Target, a RING-type domain-containing protein from Branchiostoma: MREDIYKDLECDYLAQVEDVLEHSSPKRHQGKQLQAIMTTFERENLTCCVHLGVFEKNPRLLPCLHHLCDDCLTALMRNSITFRCPLCMKKYMVPWKGVEAFNQDPRLMSLRNKLKQAMNRNRTTLRQLLNSALLPWV

Starting binder, a nanobody (VHH): QVQLVESGGGLVRPGGSLRLSCAASGSPFSIYFMGWYRQAPGKQRELVARILRGGSTYYADSVKGRFTISRDNAKNAVYLQMNSLKPEDTAVYYCNADLYFNEDADYWGQGTQVTVSS

The site consisted mostly of target loop residues (C49 to L52, N79, S80 and P86 to C88), together with A75 and L76 in helical structure and H66 and M89 in strands. Residues are numbered sequentially along each chain, with no antibody numbering scheme. All structures and effects on binding were computed, so they are plausible estimates and not measurements.

In the starting design, the binder's framework residue L47 and CDR2 residues R50, L52 and Y58 gathered around target P86 to M89. Binder R53, also in CDR2, hydrogen-bonded to the backbone of target V50. From CDR3, Y100 lay against target L76 and R84, and F101 against target V50, A75 and L76. Each variant was built on the current lead and compared with it.

## Variant 1: N102→D

As a result of N102→D in CDR3, predicted affinity increased. The substitution added a negative charge with little change in shape. Neither side chain kept a steady contact with the target, so the contacts did not explain the gain. This variant became the current lead.

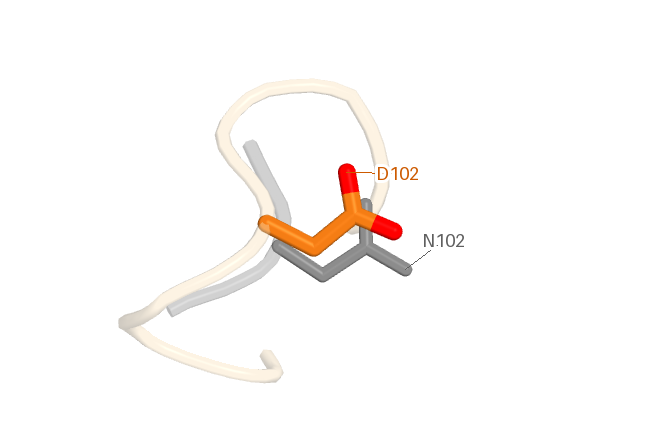
N102→D, with no target residue near enough to draw; close-ups show the old side chain in gray, the new one in orange and target residues in blue. Throughout, dashed lines are the polar contacts of just the one model drawn; the text goes by what most predictions agree on, which may be fewer bonds.

## Variant 2: R50→V

With R50→V in CDR2, the modelled complex seemed far more loosely bound. The arginine had hydrogen-bonded to the backbone of target P86 and rested against target M89, whereas the variant could not be placed on the target with confidence. Valine is much shorter and has no side-chain donor, so it probably could replace neither interaction. R50 was retained.

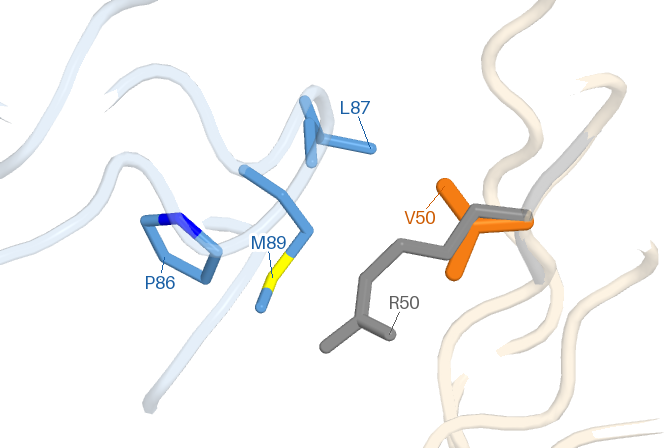
R50→V overlaid on the earlier design's pose, with target P86, L87 and M89.

## Variant 3: F33→V

Our model estimated that F33→V in CDR1 greatly diminished binding. The phenylalanine had only grazed target P86, yet the valine variant had no reliable pose. So slight a contact did not account for so large an effect. The substitution was discarded.

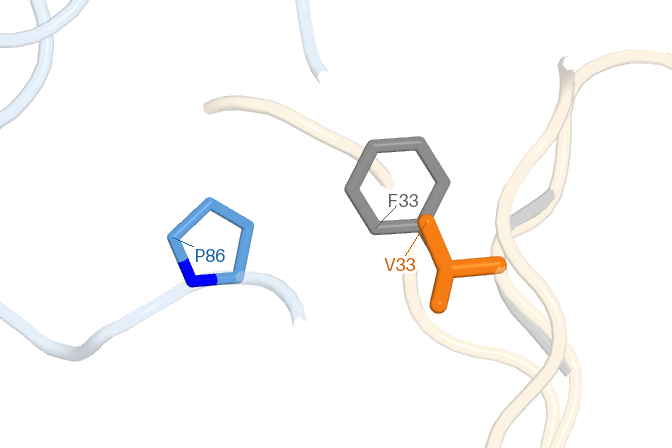
R-group change F33→V overlaid on the earlier design's pose, beside target P86.

## Variant 4: R53→Y

In the R53→Y variant, the predicted interaction with the target was strengthened. In the current lead, this CDR2 arginine had made only marginal contact with target V50. The tyrosine hydrogen-bonded to the backbone of that residue and packed against target V50 and L52. A fairly rigid ring with a polar tip probably suited a loop that offered both nonpolar side chains and accessible backbone. Y53 was carried forward.

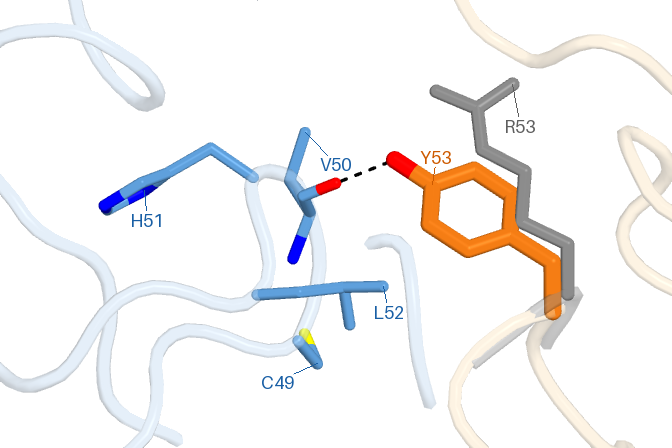
R53→Y with target C49, V50, H51 and L52.

## Variant 5: F33→Y, L52→I and T57→I

As a result of F33→Y in CDR1 together with L52→I and T57→I in CDR2, predicted affinity fell sharply. Binder residue 33, which by now rested on target P86, kept that contact as tyrosine and added a hydrogen bond to the backbone of target C49. However, binder L52 had packed against target C49, P86 and L87, and isoleucine reached only C49. Binder Y53 also lost its hydrogen bond and packing with target V50, while residue 57 still only brushed target L87.

The lost CDR2 contacts may have outweighed the new hydrogen bond, although no single substitution could be held responsible. None of the three was kept.

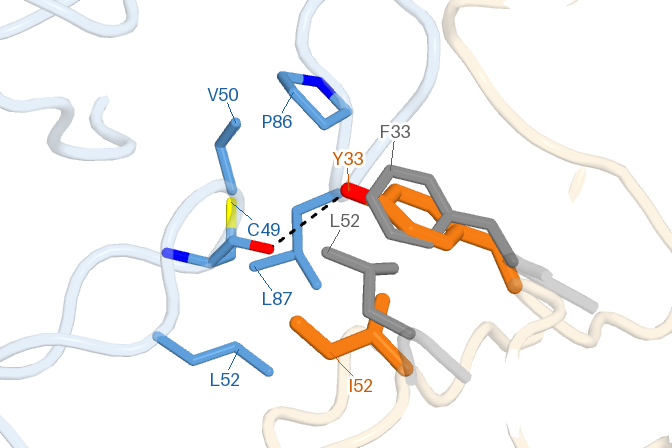
L52→I and F33→Y with target C49, V50, L52, P86 and L87.

## Variant 6: F33→N, T57→V and Y100→F

With F33→N in CDR1, T57→V in CDR2 and Y100→F in CDR3, the modelled complex seemed more tightly bound. Binder Y100 had packed against target L76 and R84 and hydrogen-bonded to the R84 backbone. Phenylalanine, which lacks the hydroxyl, lay against target V50 and P86 instead, a nonpolar surface well matched to its ring. Binder N33 made no steady contact, giving up the packing of F33 on target P86, and V57 stayed at the fringe of target L87.

Residue 100 may thus have taken over the covering of target P86, but the gain could be assigned only to the set as a whole. An aromatic residue at 33 was evidently dispensable in this combination. All three substitutions entered the current lead.

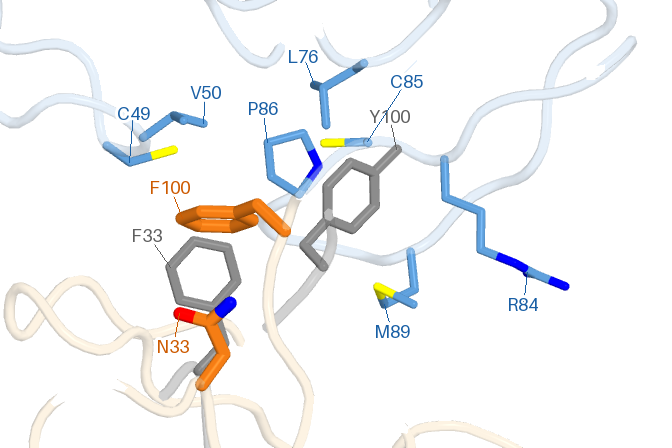
Y100→F and F33→N with target residues including V50, L76, R84 and P86.

## Variant 7: I31→K

Our model estimated that I31→K in CDR1 boosted binding. Neither residue touched the target consistently, leaving the improvement without a contact-based explanation. Lysine is generally better suited to solvent than isoleucine, but whether that mattered here was unclear. K31 was carried forward.

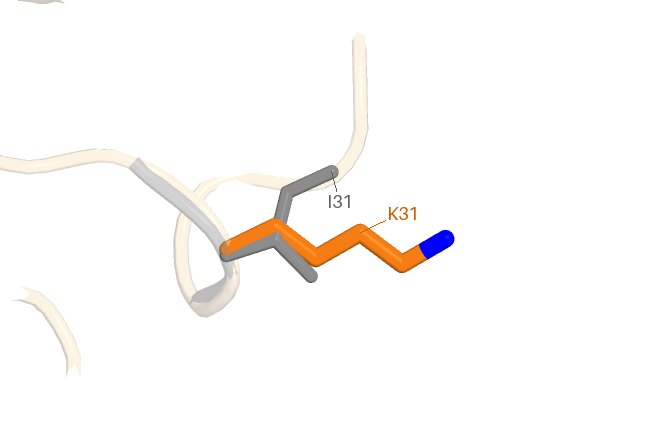
I31→K, with no target residue near enough to draw.

## Variant 8: L52→F

In the L52→F variant, the predicted interaction with the target was severely weakened. This CDR2 leucine had fitted against target C49, P86 and L87, and phenylalanine yielded no dependable pose. Both residues are hydrophobic, which pointed to shape: the ring may have been too bulky for the space. The reduced contacts of isoleucine in variant 5 were also consistent with a closely fitted position. Binder L52 was retained.

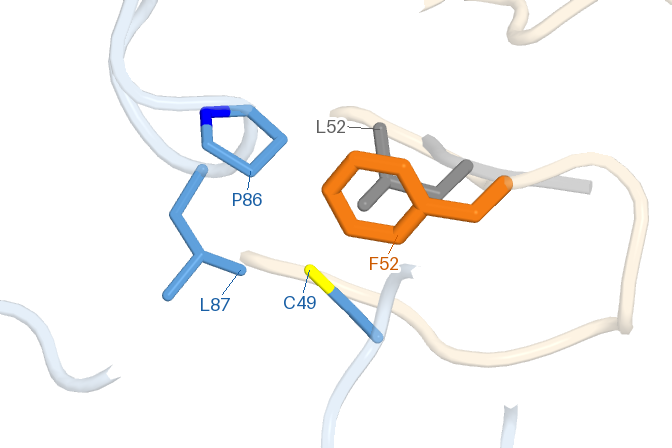
L52→F with target C49, P86 and L87.

## Variant 9: F100→N

As a result of F100→N in CDR3, predicted affinity dropped steeply. The packing of the phenylalanine against target V50 and P86 was lost, the asparagine found no steady partner, and the binder shifted on the target. A small polar amide was probably a poor cover for this nonpolar patch. The current lead was unchanged.

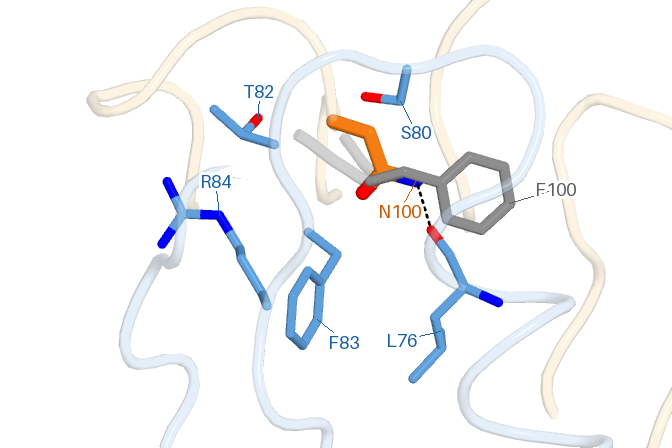
F100→N with the earlier binder overlaid on the new pose, showing target L76, S80, T82, F83 and R84.

## Variant 10: E103→L

With E103→L in CDR3, the modelled complex seemed about as tightly bound as before. The glutamate had skimmed target N79 and S80, and the leucine skimmed only S80. At this polar edge of the site, the charge appeared to contribute little, and a hydrophobic side chain found little to bury. The substitution was not adopted.

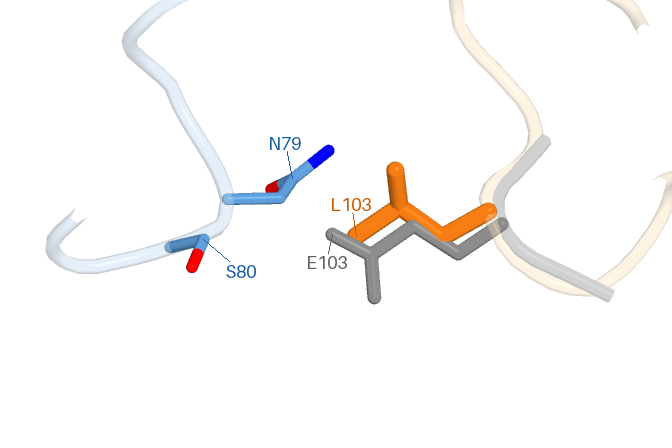
E103→L with target N79 and S80.

## Variant 11: F100→W

Our model estimated that F100→W in CDR3 reduced binding. Tryptophan kept the contacts with target V50 and P86 and also reached target L76, while binder R50 gained a hydrogen bond to the backbone of target L87. The added contacts did not explain the decline, though the larger ring may have fitted the patch less comfortably. F100 was retained.

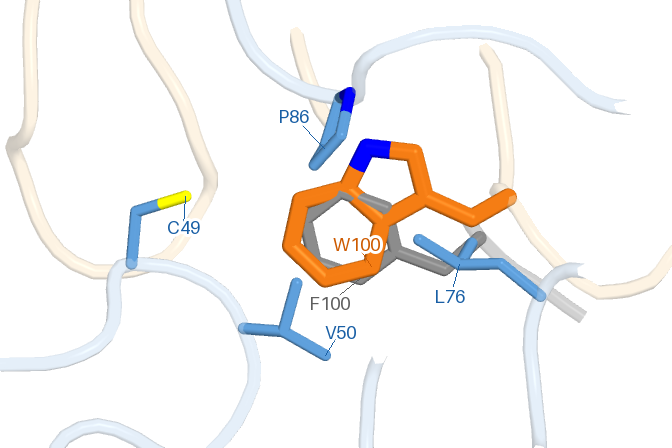
F100→W with target C49, V50, L76 and P86.

## Variant 12: R50→I

In the R50→I variant, the predicted interaction with the target was greatly weakened. The CDR2 arginine's hydrogen bond to the target P86 backbone and its packing on target M89 gave way to an uncertain pose. Isoleucine offered more nonpolar bulk than valine had, with the same result. Both outcomes suggested that this position needed arginine's reach, its hydrogen-bonding group or both, and R50 stayed.

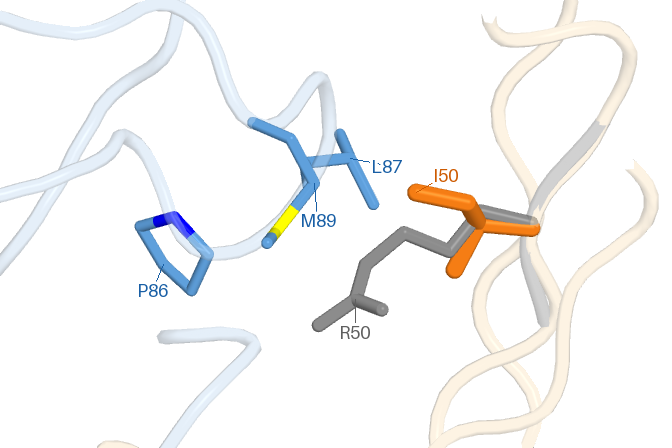
R50→I overlaid on the earlier design's pose, with target P86, L87 and M89.

## Variant 13: Y58→E

As a result of Y58→E in CDR2, predicted affinity decreased markedly. The tyrosine had spanned target H66, L87 and C88, and without it no trustworthy pose emerged. Glutamate lacks the broad ring face and would bring a charge next to target L87, probably a poor exchange on this surface. The variant was set aside.

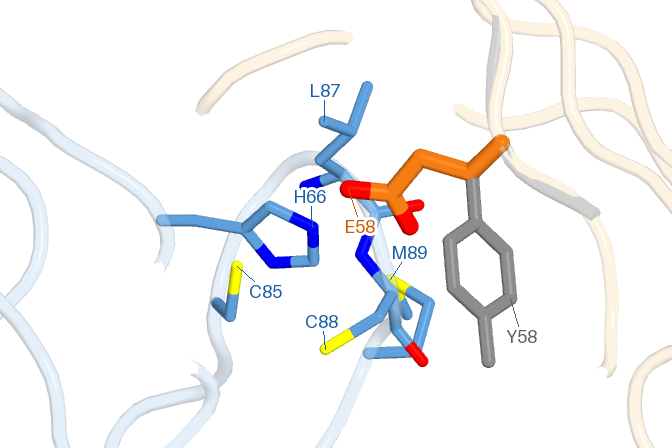
Y58→E overlaid on the earlier design's pose, with target H66, C85, L87, C88 and M89.

## Variant 14: V57→F

With V57→F in CDR2, the modelled complex seemed bound with much the same strength. Phenylalanine made only glancing contact with target L87, as valine, threonine and isoleucine had. This side chain probably lay too far to the periphery for added size to help. V57 remained in the current lead.

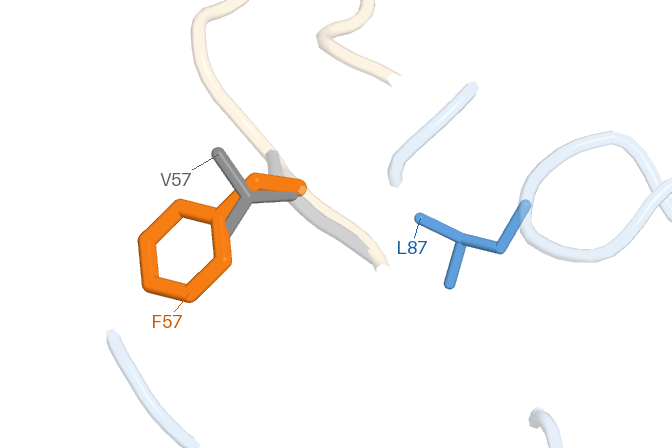
V57→F beside target L87.

## Variant 15: L99→R, F100→L and E103→D

Our model estimated that L99→R, F100→L and E103→D, all in CDR3, together left binding essentially unchanged. Binder residue 99 had no steady contact before or after, and leucine at 100 preserved the packing against target V50 and P86. The faint contact of residue 103 moved from target N79 and S80 to R78, and binder Y53 stopped packing against target V50. The substitutions may each have been neutral or may have offset one another. They were not carried forward.

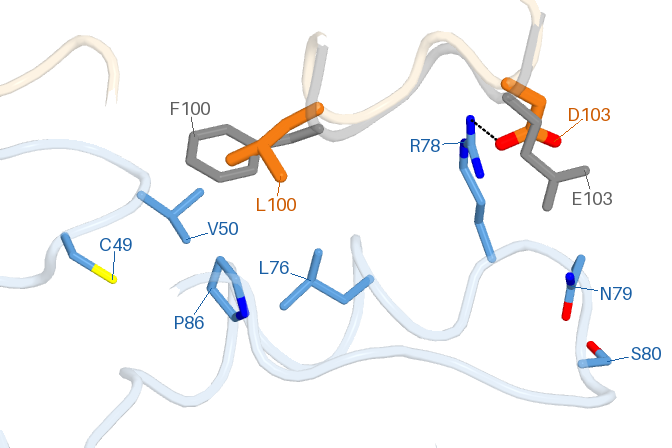
F100→L and E103→D with target residues including V50, R78, N79, S80 and P86.

## Variant 16: F100→L

In the variant carrying only F100→L, the predicted interaction with the target was preserved. Leucine covered target V50 and P86 as phenylalanine had, so this CDR3 position did not appear to require a ring. Alongside the results for asparagine and tryptophan, this suggested a preference for a hydrophobic side chain of medium to fairly large size. The current lead kept F100.

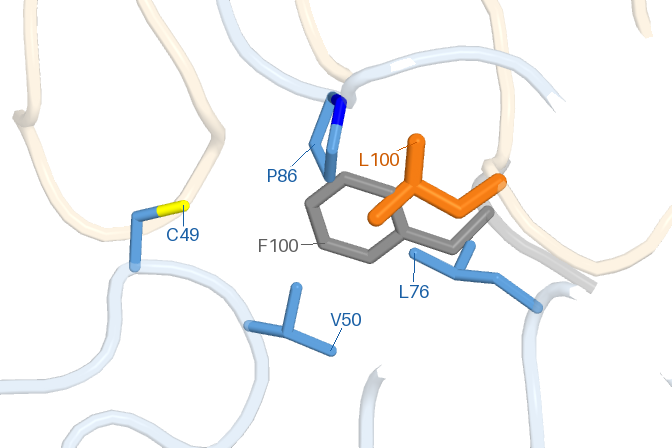
F100→L with target C49, V50, L76 and P86.

## Final design

The best design overall was variant 7, which carried I31→K, F33→N, R53→Y, T57→V, Y100→F and N102→D. It was predicted to bind far better than the starting design, and its interface was modelled with confidence.

Final sequence: QVQLVESGGGLVRPGGSLRLSCAASGSPFSKYNMGWYRQAPGKQRELVARILYGGSVYYADSVKGRFTISRDNAKNAVYLQMNSLKPEDTAVYYCNADLFFDEDADYWGQGTQVTVSS

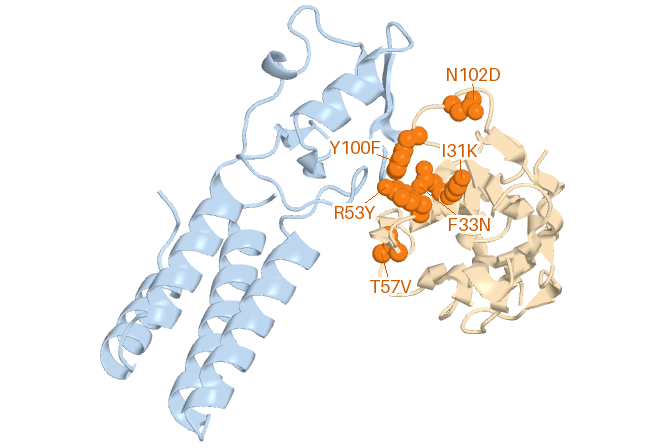
The whole final complex, with the target in pale blue, the binder in pale orange and side chains that differ from the start as orange spheres.

## What the predictions favored

The predictions favored a binder that covered the target's nonpolar loop residues and hydrogen-bonded to the backbone beside them. CDR2 carried much of this interface. It was best served by a long hydrogen-bond donor, R50, at target P86 and M89, and by a closely fitting L52 against target C49, P86 and L87. The aromatic Y53 engaged target V50 and L52, and Y58 spanned target H66, L87 and C88. In CDR3, phenylalanine or leucine at 100 suited target V50 and P86. Binder L47 against target C88 and M89, and F101 against target V50, A75 and L76, completed the interface but were never varied.

The predictions disfavored short branched residues at binder position 50, phenylalanine at 52, glutamate at 58, and either asparagine or tryptophan at 100. Valine at 33 was also disfavored, for unclear reasons, although asparagine was accepted there in combination. Larger or more hydrophobic side chains at the peripheral positions 57 and 103 brought no predicted benefit, whereas K31 and D102 were favored despite making no steady contact with the target.